Engineer: The target is subunit IIB of a bacterial PTS transporter.

Its sequence is: MEGIIHIRIDDRLIHGQVATQWTNDLGATRIMAINDEVATNPTLKTVLRMAAPPNVSTSIITRETAVTNIKAGKYTGQKVLVVVKSPFDILYLIDQGLDIKTVNVGNMSARENTEHLRPTISVTPEEKEAFKELLDKGVEITTILVPSAPKSYLKDSLA

The starting design, a minibinder of 66 residues, is: SEEAELRRLMAEYGLPPSKFPYALRALRFYQELQGGADPHAQIVKLVRILAADASGADAGDDSDRQ

Computed backbone of the complex, before any changes:
């Protein structure tokens, strides 16, 4: 996956100071928000583009478009931060043939029928099973909220 | 008012009045999600994004420009 330097799960996709800290730490030149609902809603796309840090390009695209563009090498030579809302999106990308080895989980808000795995990470039973499937596929899952935080792993919270 | 400033800046950037309801909705959604610390800066940023889209040249969501 030429150009992809970090993959993050964050249920708000692109938001304020967290996005700024990660783009700065990674030296990212592009944030790719992969979400079918947002990509097909012009108002939501505009709102996310407003949230992006200055001088960082945005891609707000569907999962299918992301697979097509990444496989075509469209981002070669770039430094792309990928953001998705859920582990289901990561499983989809892997199923479509993307070689994803590491994912970072930042934020997953408390919702109906969720359990807390960490202070900022709440999951449904289905999301928990999706994370277990990612681990079974050999994906390393970190739980680093901000770049300066100590490295931690989601598997240690699934006990 | 923020509405009056949004209309004025849209006109300054050559955006059609017919886009005003869309622009206002986007501004309000952004403010609801991100807060409204500096409304003028938010309006300028929004209008610049919309103007870049209207120009049509290489100004897409999945831009391949450097």

Where does the binder sit?

Analyst: Its second and third helices lie against a target helix running from Pro42 to Ala51, close to the loop bearing target His15. Its acidic fourth helix reaches toward target Arg30 and Lys45. All structures and binding effects described here are computed predictions, not experimental results.

Engineer: The first trial is Leu46→Tyr, in the binder's third helix. What happens?

Analyst: Predicted affinity falls, so Leu46 stays. The leucine rests against target Met50, whereas the tyrosine variant cannot be placed reliably on the target. The ring may be too bulky for this spot.

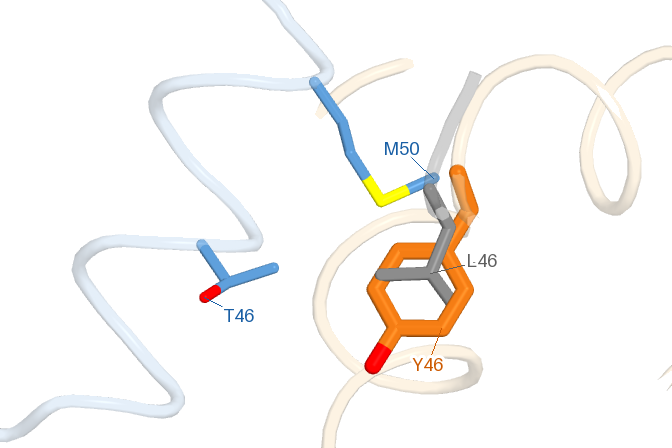
Leu46→Tyr is overlaid on the earlier design's pose, with the old side chain gray, the new one orange, and target Thr46 and Met50 blue. These views use one predicted model apiece and draw its polar contacts as dashes; the description keeps to bonds found in a majority of the models.

Engineer: What about Lys45→Arg, next door on the binder?

Analyst: It comes out ahead in the prediction and becomes the best design so far. Lysine hydrogen-bonds to the backbone of target Met50 and Ala52 and lies against Met50. Arginine bonds to the backbone of Arg49 and Ala52, still touches Met50, and also reaches Pro54. Its flat guanidinium group offers more hydrogen-bond donors, which probably suits the carbonyls exposed where the target helix ends.

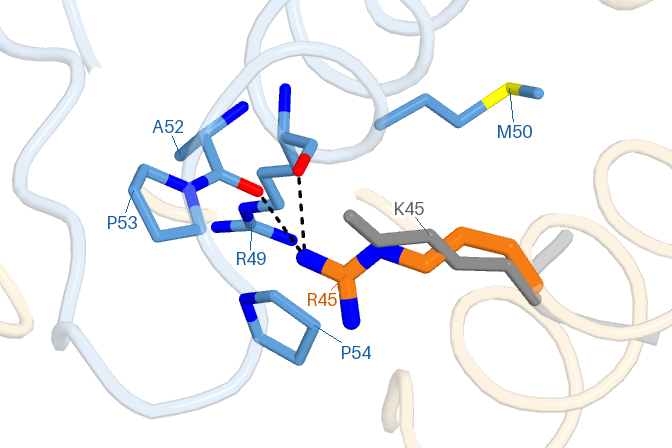
Lys45→Arg is shown with target Arg49, Met50, Ala52 and Pro54.

Engineer: How does Tyr22→Val fare, in the second helix?

Analyst: That change is expected to reduce affinity and is dropped. Tyrosine covers target Pro42 and Thr43, with hydrogen bonds to Thr46 and the Pro42 backbone. Valine only grazes Thr43 and seems too short for the patch. New salt bridges from binder Asp61 and Asp62 to target Lys45 and Lys74 do not compensate.

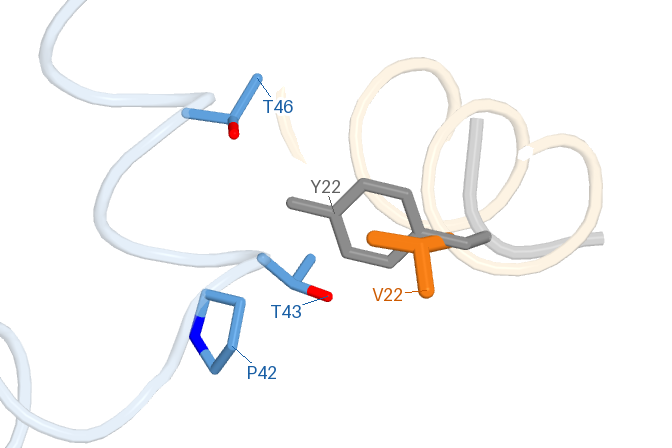
Tyr22→Val is shown beside target Pro42, Thr43 and Thr46.

Engineer: And Asp58→Phe, in the fourth helix?

Analyst: Predicted affinity rises, and Phe58 is kept. The aspartate has no lasting partner, but the ring lies against target Arg49, whose long side chain can offer an aromatic group a good surface. Nearby charges also rearrange: binder Asp61 takes over target Arg30 and Ser59 from Asp62, which replaces binder Asp53 in the salt bridge to Arg49. Either effect could contribute.

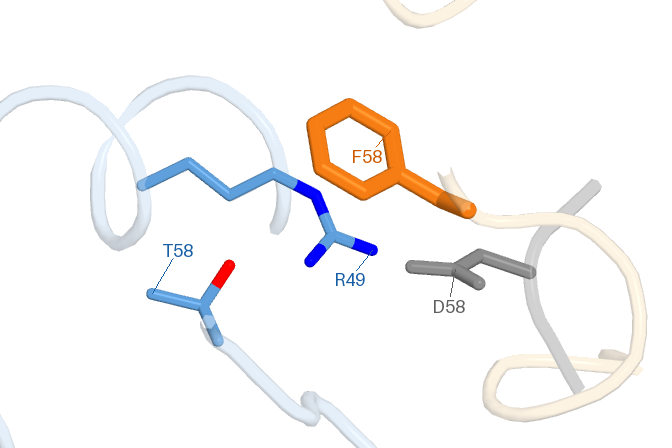
Asp58→Phe appears near target Arg49 and Thr58, with the old binder overlaid on the new pose.

Engineer: What does Asp64→Glu do in the binder's tail?

Analyst: The prediction is essentially unchanged, so Asp64 remains. Neither residue holds a contact with the target, and the charge is the same.

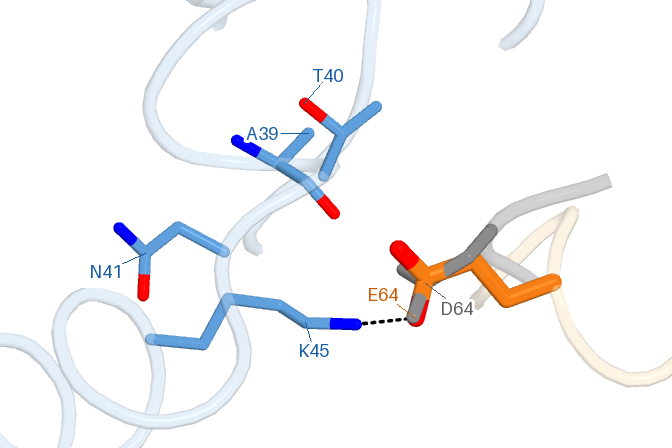
Asp64→Glu is shown with target Ala39, Thr40, Asn41 and Lys45.

Engineer: Suppose the binder takes Leu46→Phe?

Analyst: Predicted affinity falls sharply, and leucine is retained. Leu46 sits against target Met50, but with phenylalanine the binder has no dependable placement. Both aromatic replacements lose, which suggests a space too tight for a ring, though there are no new contacts to confirm it.

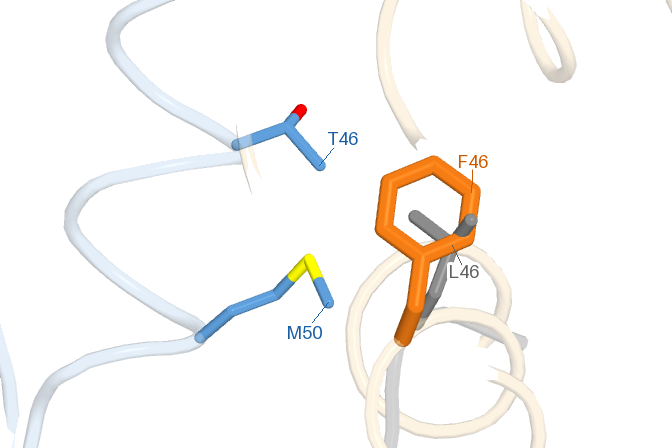
Leu46→Phe is overlaid on the earlier design's pose beside target Thr46 and Met50.

Engineer: How about Phe29→Val, in the second helix?

Analyst: This is expected to enhance affinity and is carried forward. Phenylalanine touches target Thr43 and Leu44, while valine meets Thr43 and Val47. The backbone of binder Leu33 gains a hydrogen bond to target His15, although binder Asp61 loses its links to target Arg30 and Ser59. Removing the rigid ring may let the helices settle together better.

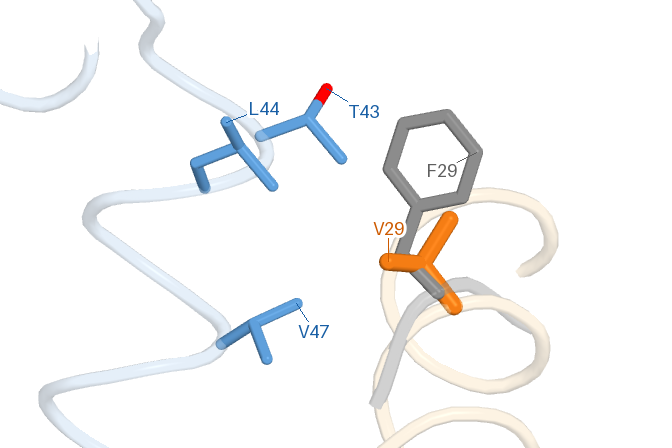
Phe29→Val is shown against target Thr43, Leu44 and Val47.

Engineer: Further along that helix, what comes of Gln34→Phe?

Analyst: The variant comes out ahead in the prediction and is now the best design so far. Glutamine touches target His15 and hydrogen-bonds to the backbone of Ile14 and Gly16. Phenylalanine gives up those bonds, and the one from binder Leu33 goes too, but the ring nestles against target Ile14, His15 and Ala51. Burying this surface plausibly outweighs polar bonds that must compete with water.

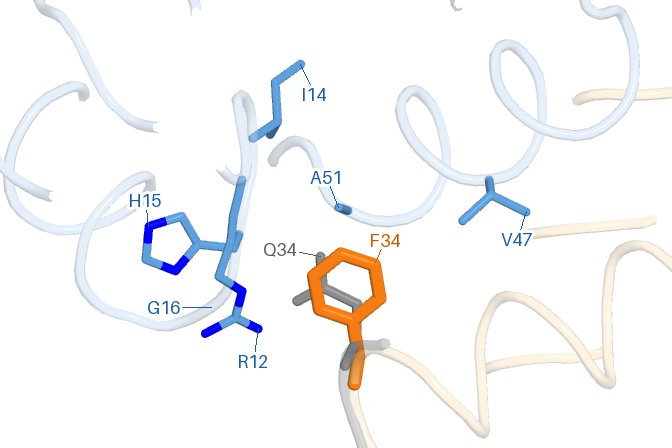
Gln34→Phe is shown among target Ile14, His15, Gly16 and Ala51.

Engineer: What is the effect of Val29→Arg?

Analyst: Predicted affinity holds level, so valine stays. In this comparison valine touches only target Val47. Arginine touches Thr43 as well, and binder Ala26 gains contact with target Thr46. The arginine forms no salt bridge, so its hydrocarbon stem may simply stand in for valine.

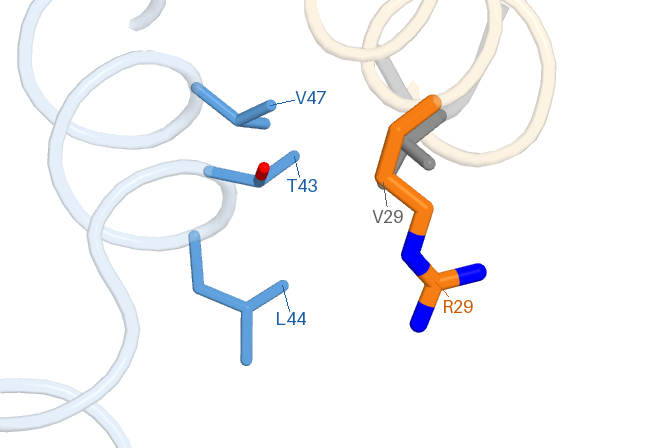
Val29→Arg appears beside target Thr43, Leu44 and Val47.

Engineer: And Tyr22→Phe on the binder?

Analyst: Predicted affinity rises, and Phe22 joins the design. Without the hydroxyl, the hydrogen bonds to target Thr46 and the Pro42 backbone disappear. The ring still covers Pro42 and Thr43 and now presses on Thr46, as does binder Ala26. Given the loss with valine, the ring seems to be what matters, and the hydroxyl may not repay the cost of shedding its water.

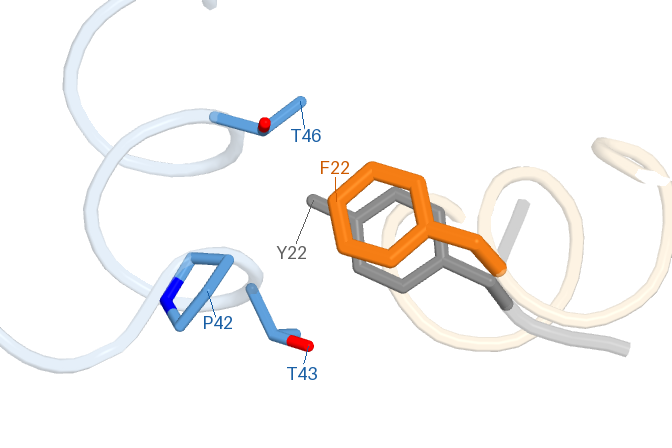
Tyr22→Phe is shown with target Pro42, Thr43 and Thr46.

Engineer: Phe58→Tyr adds a hydroxyl in the fourth helix. How does that compare?

Analyst: The two are about even in the prediction, and Phe58 is kept. Either ring leans on target Arg49, and the hydroxyl finds no partner. Binder Asp62 loses a salt bridge to target Lys45, with no evident net cost.

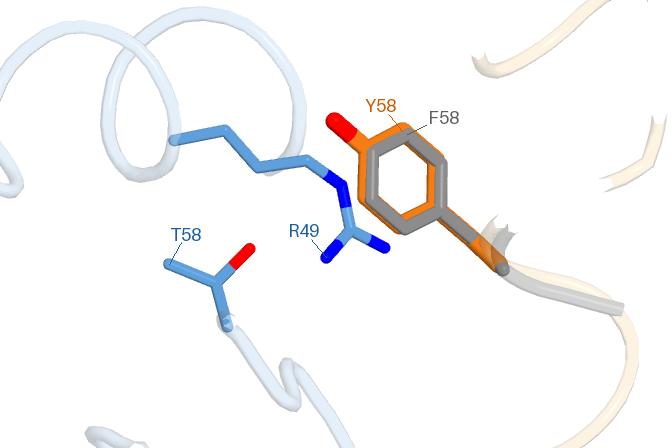
Phe58→Tyr is shown near target Arg49 and Thr58.

Engineer: What about Ser63→Gln, in the tail?

Analyst: No real shift in affinity is expected, so serine remains. It only brushes target Thr65 and Asn69, and glutamine only brushes Thr65. Such faint contacts probably count for little.

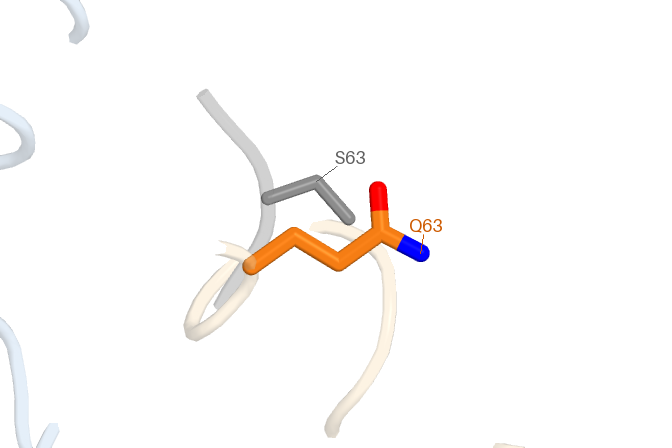
Ser63→Gln is shown with no target residue near enough to draw.

Engineer: And Ser63→Glu, which puts a charge there?

Analyst: It ties with the best design so far in the prediction and is not adopted. Glutamate loses serine's glancing contacts and makes no stable one of its own. Binder Asp64 gains a salt bridge to target Lys74, but an ion pair on a flexible tail may be worth little.

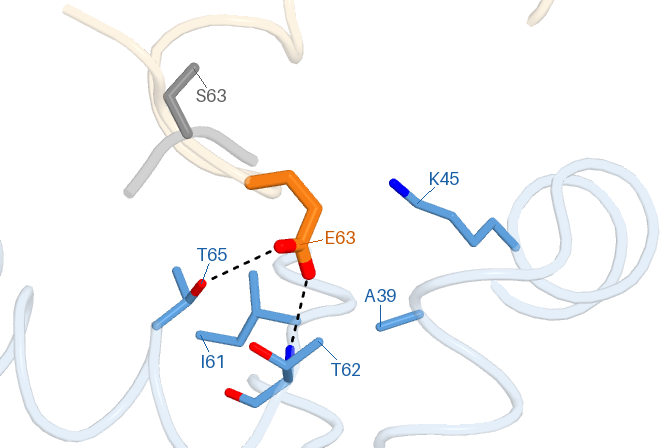
Ser63→Glu appears with target Lys45, Ile61, Thr62 and Thr65.

Engineer: Back in the second helix, how does Val29→Met do?

Analyst: Predicted affinity is much the same, and Val29 stays. Methionine keeps valine's contacts with target Thr43 and Val47 and adds Leu44. Since both methionine and arginine are tolerated, phenylalanine's disadvantage here is more likely its shape than its length.

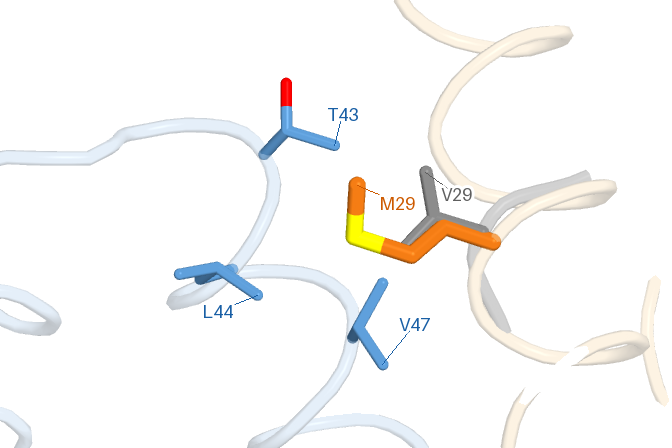
Val29→Met is shown against target Thr43, Leu44 and Val47.

Engineer: What happens with Tyr30→Trp beside it?

Analyst: That variant comes out behind in the prediction, so Tyr30 is retained. Both rings contact target Val47, Met50 and Ala51, but with tryptophan present, binder Phe34 loses touch with Ala51. The larger ring may crowd its neighbour one helical turn away.

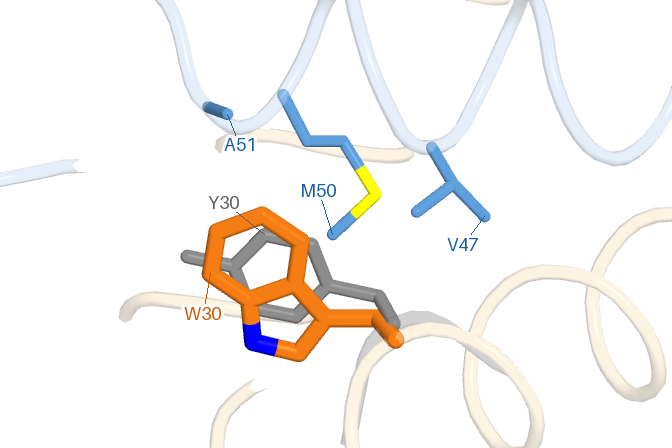
Tyr30→Trp is shown with target Val47, Met50 and Ala51.

Engineer: How does Arg65→Met fare, near the binder's C terminus?

Analyst: The prediction hardly moves, and arginine stays. Neither side chain engages the target consistently, which is probably why losing the charge makes so little difference.

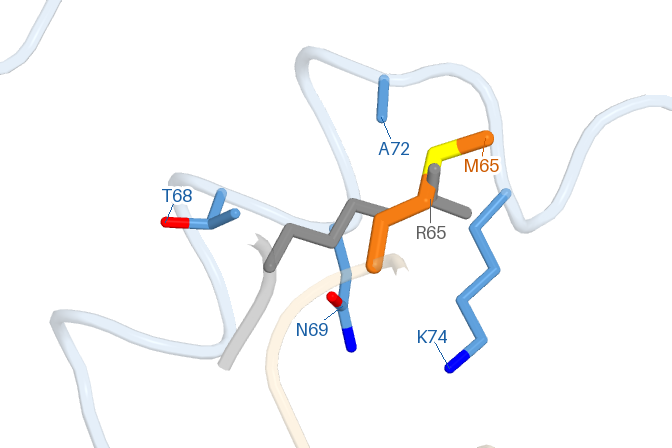
Arg65→Met appears with target Thr68, Asn69, Ala72 and Lys74.

Engineer: And Ser63→Ala?

Analyst: It is expected to leave affinity about where it is, so it is not kept. Alanine turns serine's light touch on target Thr65 into a firmer contact, and binder Asp61 meets target Ile61. However, binder Asp62 loses its salt bridges to target Lys45 and Arg49, so gains and losses may cancel.

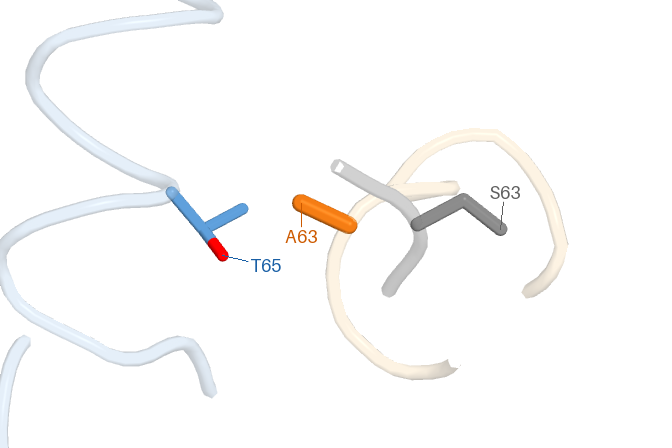
Ser63→Ala is shown beside target Thr65.

Engineer: Which design is best overall?

Analyst: The one carrying Tyr22→Phe + Phe29→Val + Gln34→Phe + Lys45→Arg + Asp58→Phe. It comes out far ahead of the start in the prediction, and its interface is modelled with confidence.

Its sequence is: SEEAELRRLMAEYGLPPSKFPFALRALRVYQELFGGADPHAQIVRLVRILAADASGAFAGDDSDRQ

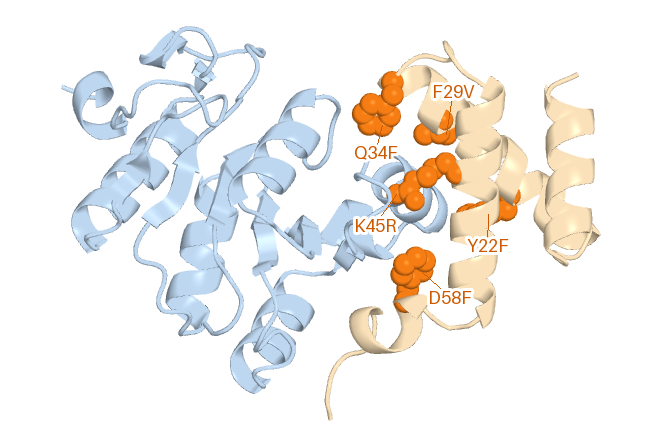
The whole final complex is shown with the target pale blue, the binder pale orange, and side chains that differ from the start as orange spheres.

Engineer: So what does this target want from a binder?

Analyst: The predictions favor a largely nonpolar face along the target helix. On the binder's second helix, that means phenylalanine at 22 over target Pro42, Thr43 and Thr46, tyrosine at 30 over Val47, Met50 and Ala51, and phenylalanine at 34 against His15 and Ala51. Binder position 29 is more permissive, with valine, methionine and arginine about equal.

On the third helix, they favor leucine at 46, which joins binder Ile49 against target Met50, and arginine at 45 to bond with the target backbone where its helix ends. On the fourth, they favor phenylalanine or tyrosine at 58 against target Arg49. Binder Asp61 pairs with target Arg30, and Asp62 with Lys45 and Arg49, though these partners shift between variants and neither acid is tested directly.

The choices to avoid, by these predictions, are aromatic rings at binder position 46, phenylalanine at 29, tryptophan at 30 and a short side chain like valine at 22. The changes tried at tail positions 63 to 65 make little difference to predicted affinity.